# Reading an antibody interface with Cupin

An isoleucine sits on a loop of the target, a Cupin from Bacteroidota, where both chains of the starting antibody Fv meet it. Charged side chains precede it on the same loop, so a binder here faces nonpolar and polar chemistry side by side.

Target: MSKEKEPTQEVEYQKSKVFIVVEIIEYIPNSVLIKTIIKKSTGNVSAVSFDTGETLMEKISPFDTFIQVIDGKAEVLINDVSNHLDTGQSIIIPAHSRNTIKANVRFKMISTIIKSGYEEVS

Starting design: VH: EVQLVQSGAEVKKPGESLKISCKGSGYTFTKFSIGWVRQMPGKGLEWMGIIFIGPSNTRYSPSFQGQVTISADKSITTAYLQWSSLKASDTAMYYCARFGDAIPYLYWGQGTLVTVSS VL: DIVMTQTPLSSPVTLGQPASISCRSSQSLQDLGGDDQLSWLQQRPGQPPRLLIYDASKRLSGVPDRFSGSGAGTDFTLKISRVEAEDVGVYYCMQTVAIPFTFGGGTKVEIK

Modelled complex:
Amino acid sequence: MSKEKEPTQEVEYQKSKVFIVVEIIEYIPNSVLIKTIIKKSTGNVSAVSFDTGETLMEKISPFDTFIQVIDGKAEVLINDVSNHLDTGQSIIIPAHSRNTIKANVRFKMISTIIKSGYEEVS
Amino acid sequence: EVQLVQSGAEVKKPGESLKISCKGSGYTFTKFSIGWVRQMPGKGLEWMGIIFIGPSNTRYSPSFQGQVTISADKSITTAYLQWSSLKASDTAMYYCARFGDAIPYLYWGQGTLVTVSS
Amino acid sequence: DIVMTQTPLSSPVTLGQPASISCRSSQSLQDLGGDDQLSWLQQRPGQPPRLLIYDASKRLSGVPDRFSGSGAGTDFTLKISRVEAEDVGVYYCMQTVAIPFTFGGGTKVEIK
């Protein structure tokens, strides 16, 4: 009766099969879509698509984030400094930085985060 | 253990200045951020802003931009929240919390009660 | 700014009965790693806030298993399966996907 949405388990992309990364993710109107390729406790690789005008707002991460544009053009602000990336260009967003990723025109990218050994506990 | 210890309660009059503190210990201070949260009497939580300790940059909620100053002193692992001229409407509990871990806002200070009245 | 809408404002509950708190965001809270940056905080009377759940559904160590979080995107739920006297307090959702970070308005859980 009061059915709530259940948490969705993330499913890694099918292993041992050749694929074209730009084709595994679609542009969805007025949306940012994220599709998991690899997800482990020690890191992840995701495909991400941004429709024109979409923005991922500033986030603070304890990990470096490697971004590679695979279709279209991206604007990445790192500590308020704008960086424009064409298809084939990449950038490392440093840990603990403020960042914003903006689609002045629609684009797709790969995002890679490696988590091992960077978080300090006492 | 990670700890955030805040300065003690304050009783002030309108127009006076105030600087309250949040001392971090048990971790590398410059690798994390300190956020400030206001709770007015009987009200909910309001995010005020954050200082990124390493680069010494601050960001404020639009509601608090220009109303307070957030700063830090790395040498004594302490963050600060500061008013140049207090108003009665600044009467509230103020919390600091650590951000920049994989688990956001896991560690909170005990709170500093600020009372501003004539 | 991402607006966080919490319902109900008050949840009087009989001891041992469940409580359910809803949080809706004006924008998706999903980050690049595919995690929803939604936290649930508990504030007991006279105490600072305490983190219960992060990434929408991950229960912090030491938090009783009667607390569970669910949801994704813009719709999230905190459930307390069997409310105990120590669960009295105000519960907040909070997003940390975008600055300014924002809280829901709070839900008071009390024993009736």
């Amino acid at each position: 009766m009061s059915k709530e949405k259940e948490p969705t388990q993330e499913v890694e992309y099918q292993k041992s099969k050749v694929f074209i990364v730009v084709e595994i993710i679609e542009y969805i109107p007025n949306s940012v879509l994220i599709k998991t390729i690899i997800k482990k406790s020690t890191g992840n690789v995701s495909a991400v698509s941004f429709d024109t005008g979409e923005t991922l707002m500033e986030k603070i991460s304890p990990f470096d984030t490697f971004i590679q544009v695979i279709d279209g053009k991206a604007e990445v602000l790192i500590n308020d400094v704008s960086n424009h990336l064409d298809t084939g260009q990449s950038i490392i967003i440093p840990a603990h930085s403020r960042n914003t990723i903006k689609a002045n025109v629609r684009f797709k990218m790969i995002s890679t985060i490696i988590k091992s050994g960077y978080e300090e506990v006492s | 253990e990670v700890q955030l210890v805040q300065s003690g309660a304050e009783v002030k009059k309108p127009g006076e200045s105030l600087k309250i503190s949040c001392k971090g210990s048990g971790y590398t201070f410059t690798k994390f951020s300190i956020g400030w949260v206001r709770q007015m009497p009987g009200k909910g939580l309001e995010w005020m802003g954050i200082i990124f300790i390493g680069p010494s940059n601050t960001r404020y909620s639009p509601s608090f931009q220009g109303q307070v100053t957030i700063s830090a002193d790395k040498s004594i692992t302490t963050a600060y929240l500061q008013w140049s001229s207090l108003k009665a409407s600044d009467t509230a509990m103020y919390y600091c919390a650590r951000f920049g871990d994989a688990i956001p806002y896991l560690y909170w200070g005990q709170g500093t009660l600020v009372t501003v009245s004539s | 700014d991402i607006v966080m809408t919490q319902t109900p404002l008050s949840s009087p509950v009989t001891l041992g009965q469940p409580a359910s708190i809803s949080c809706r965001s004006s924008q998706s809270l999903q980050d690049l790693g595919g995690d929803d940056q939604l936290s649930w905080l508990q504030q007991r009377p006279g105490q600072p806030p305490r983190l219960l759940i992060y990434d929408a559904s991950k229960r912090l160590s030491g938090v009783p298993d009667r607390f569970s979080g669910s949801g994704a995107g813009t719709d999230f739920t905190l459930k307390i399966s069997r409310v105990e006297a120590e669960d009295v307090g105000v519960y907040y959702c909070m997003q940390t996907v975008a600055i300014p970070f924002t809280f829901g308005g709070g839900t008071k859980v009390e024993i009736k």

Every effect reported here rests on a structure predictor's score for the interface, so structures and outcomes alike are computed, not measured. Binder residues carry H: for the heavy chain or L: for the light chain, and target residues have no prefix. Numbering is sequential along each chain and follows no antibody scheme. Each step makes substitutions in the incumbent, the best design so far, and is compared with it.

## The I60 loop and its surroundings

Step 1. What does H:G26A/H:I50R, in CDR-H1 and CDR-H2, do to the starting design?

Result: It is predicted to be deleterious, and the start remains the incumbent. H:G26 only grazes S122 and H:I50 has no consistent contact, so the contacts explain little. The variant cannot be placed reliably on the target, which leaves no new contacts to inspect.

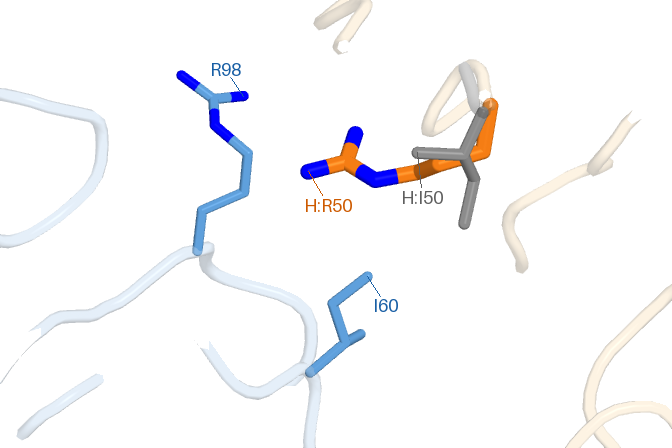
H:I50R is laid onto the earlier pose near I60 and R98, with the old side chain gray, the new one orange and target residues blue. Dashes in these pictures mark polar contacts in a single prediction; the description keeps to bonds found in a majority of the models.

Step 2. How does L:L32E/L:I99W, in CDR-L1 and CDR-L3, fare?

Result: It is predicted to bind worse and is set aside. L:L32 nestles against V48, L56, M109 and S111 and makes a backbone hydrogen bond with S46. L:I99 pairs backbones with E58 and rests against E58 and I60. The variant's pose is uncertain, but a charge in a largely nonpolar patch or a bulky ring against the loop could each be costly.

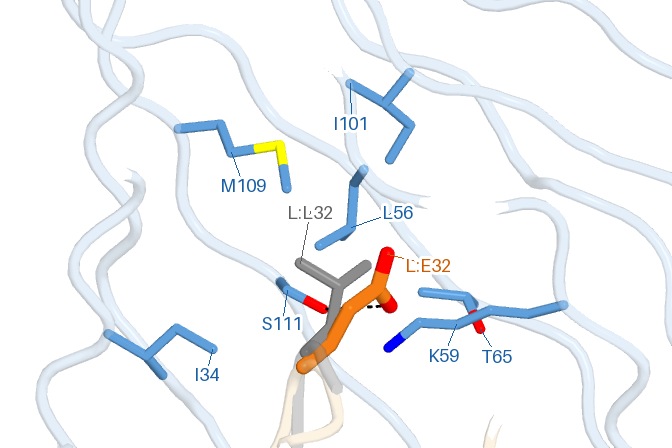
L:L32E is shown with I34, L56, M109, S111 and neighboring target residues.

Step 3. What follows from H:F52S/L:D31K, which removes a ring from CDR-H2 and reverses a charge in CDR-L1?

Result: The pair is predicted to diminish binding and is dropped. In the incumbent, H:F52 lies against I60 and L:D31 forms a salt bridge with K59. No dependable pose emerges for the variant. Serine would probably cover less of I60, and lysine could repel K59.

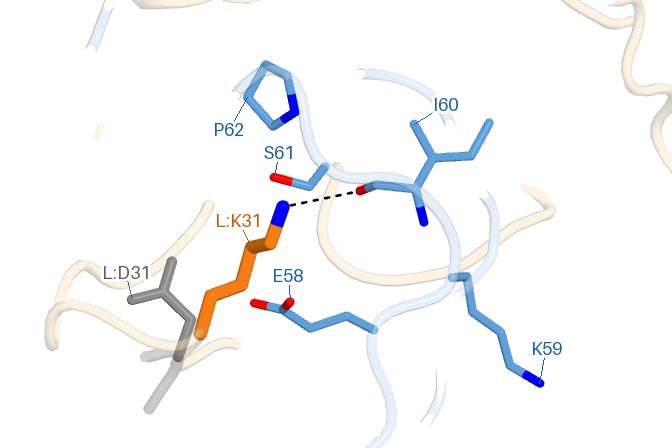
L:D31K appears beside the target stretch from E58 to P62.

Step 4. What if that aspartate becomes nonpolar, alongside a CDR-L3 change, in L:D31L/L:F101M?

Result: The variant is inferior by the score. Its placement is unresolved, but leucine cannot form the salt bridge with K59. L:F101 has no regular target contact in the incumbent, though its replacement may also contribute.

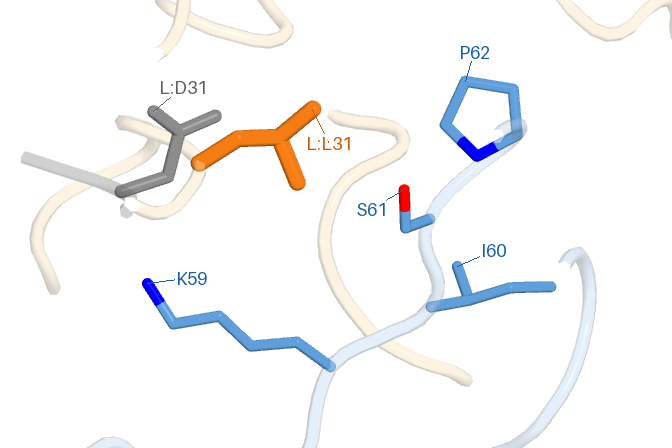
L:D31L is shown with K59, I60, S61 and P62.

Step 5. How do H:R59K/H:D101S, in CDR-H2 and CDR-H3, affect the interface?

Result: Together they are predicted to be deleterious, and neither is kept. H:R59 leans on R98 despite their shared charge, and H:D101 lies against E119. The smaller replacements may give up that packing, although there is no trustworthy pose to check.

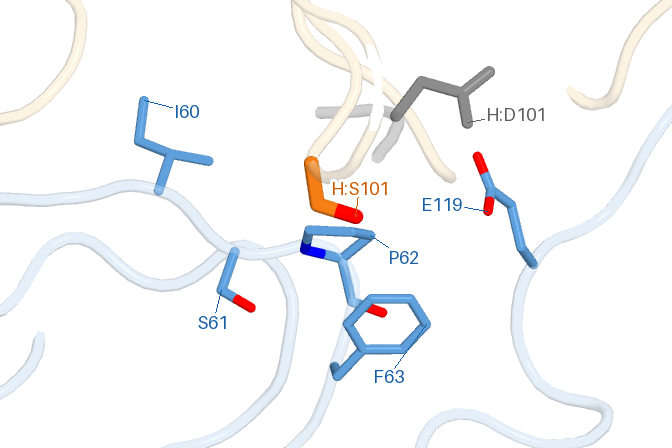
H:D101S is laid onto the earlier pose near I60, P62, F63 and E119.

Step 6. What happens with H:G100D/L:D31Q, which adds an acid to CDR-H3 and takes one from CDR-L1?

Result: This design is predicted to bind worse, so the start stays in place. H:G100 has no persistent contact, and the variant's position is unclear. Glutamine, like lysine and leucine, lacks the negative charge that pairs with K59. That suggests the charge matters, but each of these changes comes with a second substitution.

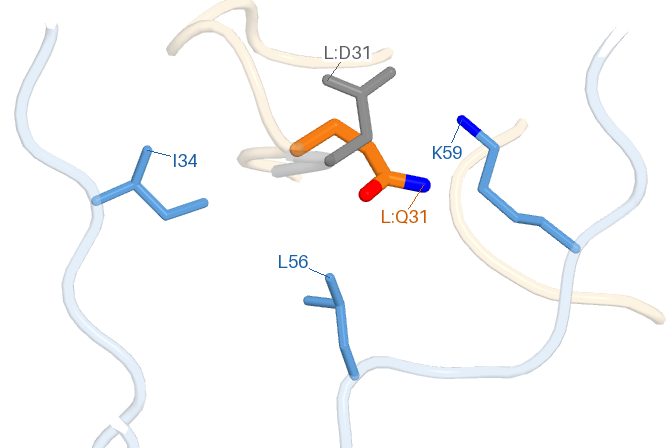
L:D31Q is shown with I34, L56 and K59.

## Around K59, H96 and E119

Step 7. What is the effect of H:I103S/L:V97F, which shrinks a CDR-H3 side chain and enlarges one in CDR-L3?

Result: The pair is predicted to be beneficial, and the variant becomes the incumbent. Neither H:I103 nor H:S103 holds a consistent contact here. L:V97 brushes M57, E58 and K59, while L:F97 brushes L56 and K59. The binder shifts, giving L:D35 a salt bridge with K115 but also bringing the like-charged L:K58 near that lysine. The benefit may come from this repositioning and cannot be assigned to either substitution.

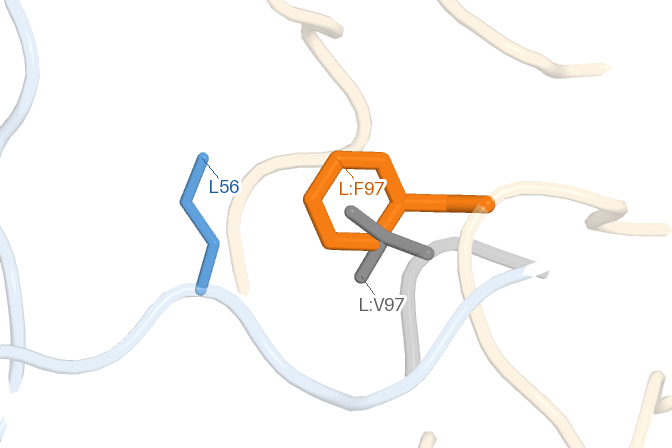
L:V97F is shown beside L56.

Step 8. Where does H:S33P/L:T96S, in CDR-H1 and CDR-L3, rank?

Result: It is superior by the score, and both substitutions carry forward. Neither old residue engages the target steadily, whereas H:P33 sits against H96 and L:S96 just reaches I60. The pose moves again: L:F97 gains packing and a backbone hydrogen bond with K59, L:I99 meets R98, and L:Q30 leaves I34. A closer fit to the K59 and H96 loops plausibly outweighs that loss.

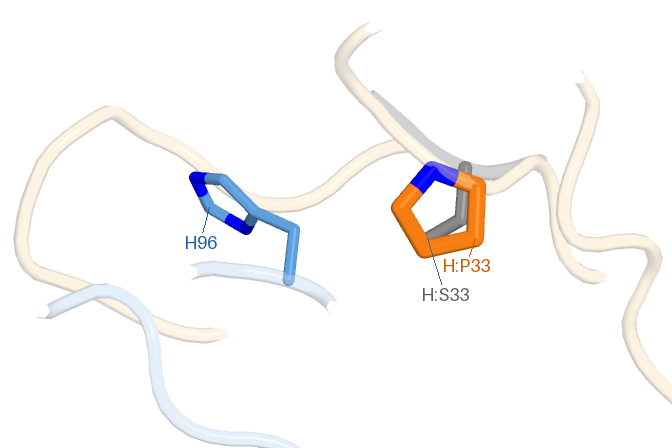
H:S33P is shown near H96, with the old binder laid onto the new pose.

Step 9. What comes of L:L60T/L:S96T, a CDR-L2 change combined with a reversion in CDR-L3?

Result: It is predicted to bind far worse and is discarded. L:L60 and L:S96 make only glancing contact, with E119 and I60 respectively, and the variant has no reliable placement. Threonine branches close to the backbone and might disturb loop shape, but such light contacts do not explain so large a drop.

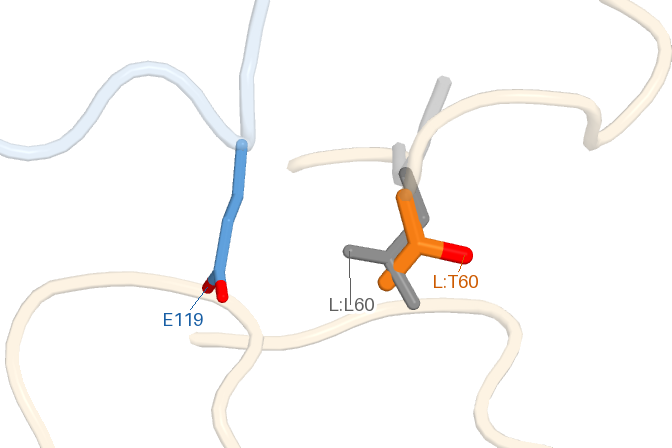
L:L60T is laid onto the earlier pose beside E119.

Step 10. How does the single CDR-H3 substitution H:S103K compare?

Result: It is predicted to diminish binding, so serine stays. H:S103 skims P62 and E119, while lysine finds no lasting partner, even with that glutamate in the area. As the pose shifts, H:F52 gains contact with H96, but H:F32 and H:P33 lose theirs, and L:F97 loses its backbone hydrogen bond with K59. The longer side chain may not fit the incumbent's arrangement.

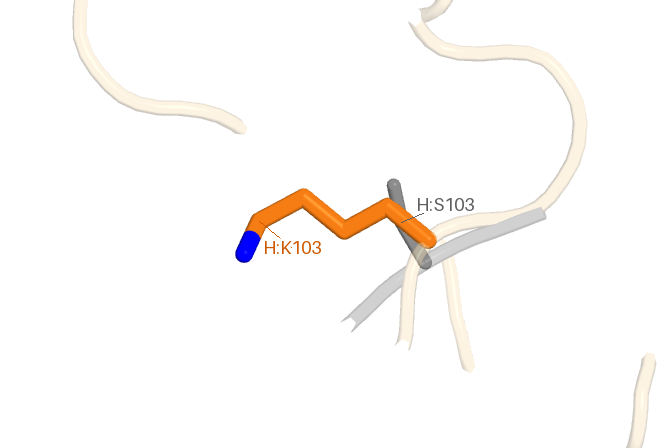
H:S103K is shown with the old binder laid onto the new pose and no target residue close enough to draw.

Step 11. What does H:Y107R/L:G34M do in CDR-H3 and CDR-L1?

Result: It is predicted to be strongly deleterious, and the incumbent stands. H:Y107 lightly touches E119, as L:G34 does E10 and K39. The variant yields no credible pose. Glycine may allow a turn or close approach that methionine cannot, though the arginine could also be responsible.

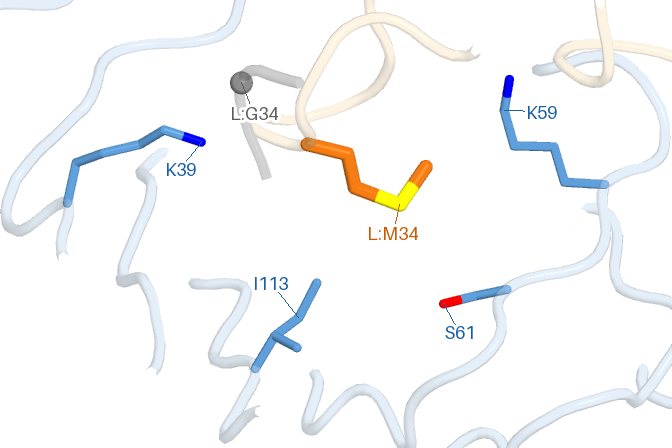
L:G34M is laid onto the earlier pose among K39, K59, S61 and I113.

Step 12. What happens when L:F97E exchanges a ring for an acid in CDR-L3?

Result: The substitution is predicted to boost binding and joins the incumbent. Phenylalanine offers packing and a backbone hydrogen bond with K59, whereas glutamate forms salt bridges with K5 and K59. L:Q30 also gains packing and a hydrogen bond with T8. Because it is made alone, this substitution earns the credit, most likely by matching the charge of the lysines.

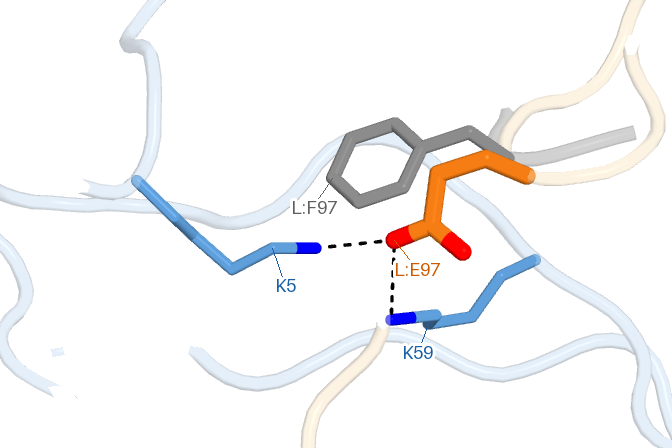
L:F97E is shown with K5 and K59.

Step 13. How does CDR-H3 respond to H:F99M/H:S103Y?

Result: The variant is far inferior by the score and is not kept. H:M99 rests on I60 as H:F99 does. In this incumbent, H:S103 lies against E119 and engages it through backbone and side-chain hydrogen bonds. Tyrosine keeps none of this, and H:D101 also loses its backbone hydrogen bond with E119. Together with steps 7 and 10, this suggests that H:103 suits a small polar residue, although the methionine may share the blame.

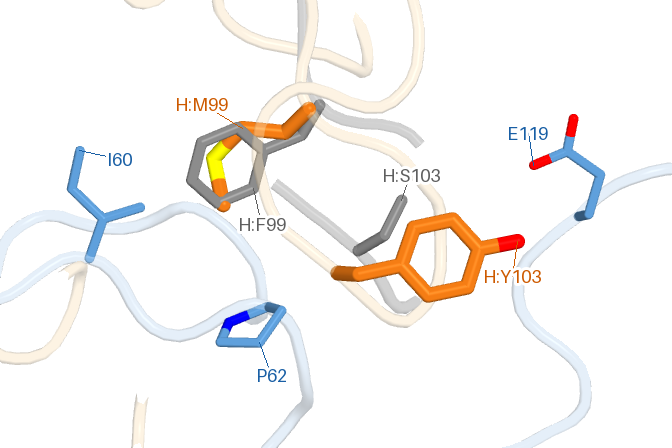
H:F99M/H:S103Y is shown with I60, P62 and E119.

## The strands facing CDR-L1

Step 14. What is the effect of neighboring branched side chains in CDR-L1, with L:G34I/L:D35T?

Result: They are predicted to diminish binding greatly and are dropped. L:G34 makes a backbone hydrogen bond with K39, and L:D35 forms salt bridges with K39 and K115. Afterward, L:I34 lies against N44, L:T35 scarcely reaches K115, and L:Q30 no longer packs against T8. The new packing seems a poor exchange for the polar links to the lysines.

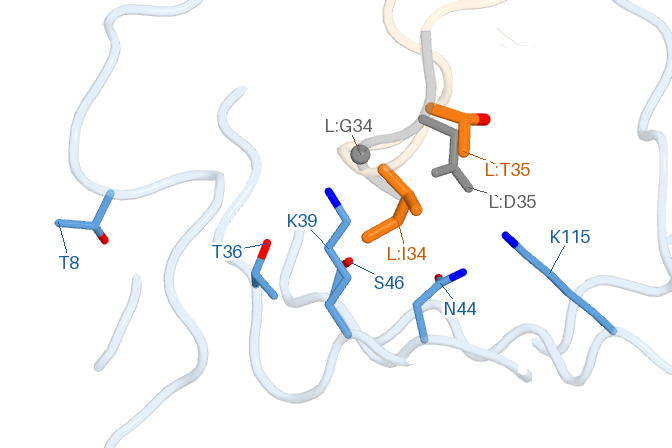
L:G34I/L:D35T is shown with T8, T36, K39, N44, S46 and K115.

Step 15. How does L:S28K/L:G33N fare in the same loop?

Result: It is predicted to bind worse, leaving the incumbent unchanged. L:S28 grazes E4 and K5, while L:K28 grazes P7. L:N33 retains glycine's backbone hydrogen bond with K39, adds another with N44, and presses against N44 and I113. However, L:L32 loses contact with V48, so the added contacts may come at the price of a less well seated leucine.

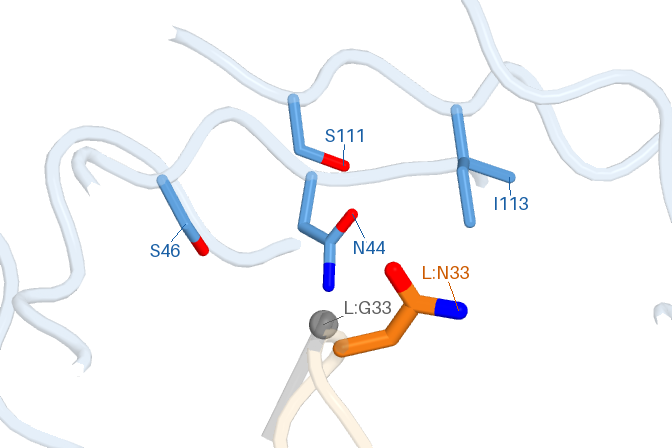
L:G33N is shown with N44, S46, S111 and I113.

## The loop carrying H96 and R98

Step 16. What does H:P33E/H:N57S, in CDR-H1 and CDR-H2, bring?

Result: The pair is predicted to be beneficial and is retained. H:E33 preserves proline's packing against I60 and H96 and adds a hydrogen bond to H96. H:N57 only brushes N79 and R98, whereas H:S57 hydrogen-bonds to R98. Either new bond could account for the gain.

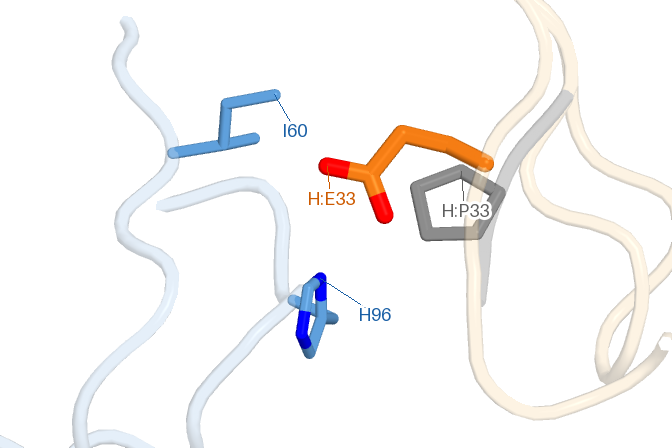
H:P33E is shown with I60 and H96.

## What this target wants from a binder

The design from step 16 ranks best overall. It differs from the start by H:S33E/H:N57S/H:I103S/L:T96S/L:V97E, is far superior by the score, and has a confidently predicted interface.

Final design: VH: EVQLVQSGAEVKKPGESLKISCKGSGYTFTKFEIGWVRQMPGKGLEWMGIIFIGPSSTRYSPSFQGQVTISADKSITTAYLQWSSLKASDTAMYYCARFGDASPYLYWGQGTLVTVSS VL: DIVMTQTPLSSPVTLGQPASISCRSSQSLQDLGGDDQLSWLQQRPGQPPRLLIYDASKRLSGVPDRFSGSGAGTDFTLKISRVEAEDVGVYYCMQSEAIPFTFGGGTKVEIK

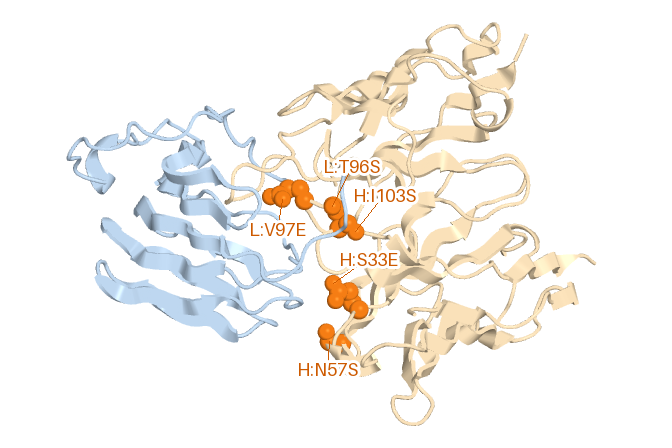
The whole final complex shows the target in pale blue, the binder in pale orange and side chains that differ from the start as orange spheres.

The predictions favor nonpolar cover for the target's nonpolar residues. In the best design, the rings of H:F52, H:F99 and L:F101 gather around I60, while L:L32 sits against V48 and M109 and L:I99 pairs backbones with E58.

They also favor acids facing the target's lysines: L:E97 for K5 and K59, and L:D35 for K39 and K115. The case for L:E97 is clearest because it is tested alone. On the heavy chain, the preferred design offers hydrogen-bonding side chains, with a small H:S103 at E119, H:E33 at H96 and H:S57 at R98.

The predictions discourage long or bulky residues at H:103. With less certainty, since the substitutions come in pairs, they also argue against putting a charge at L:32, removing the acid at L:31 or L:35, restoring threonine at L:96, or adding side chains to L:G33 and L:G34.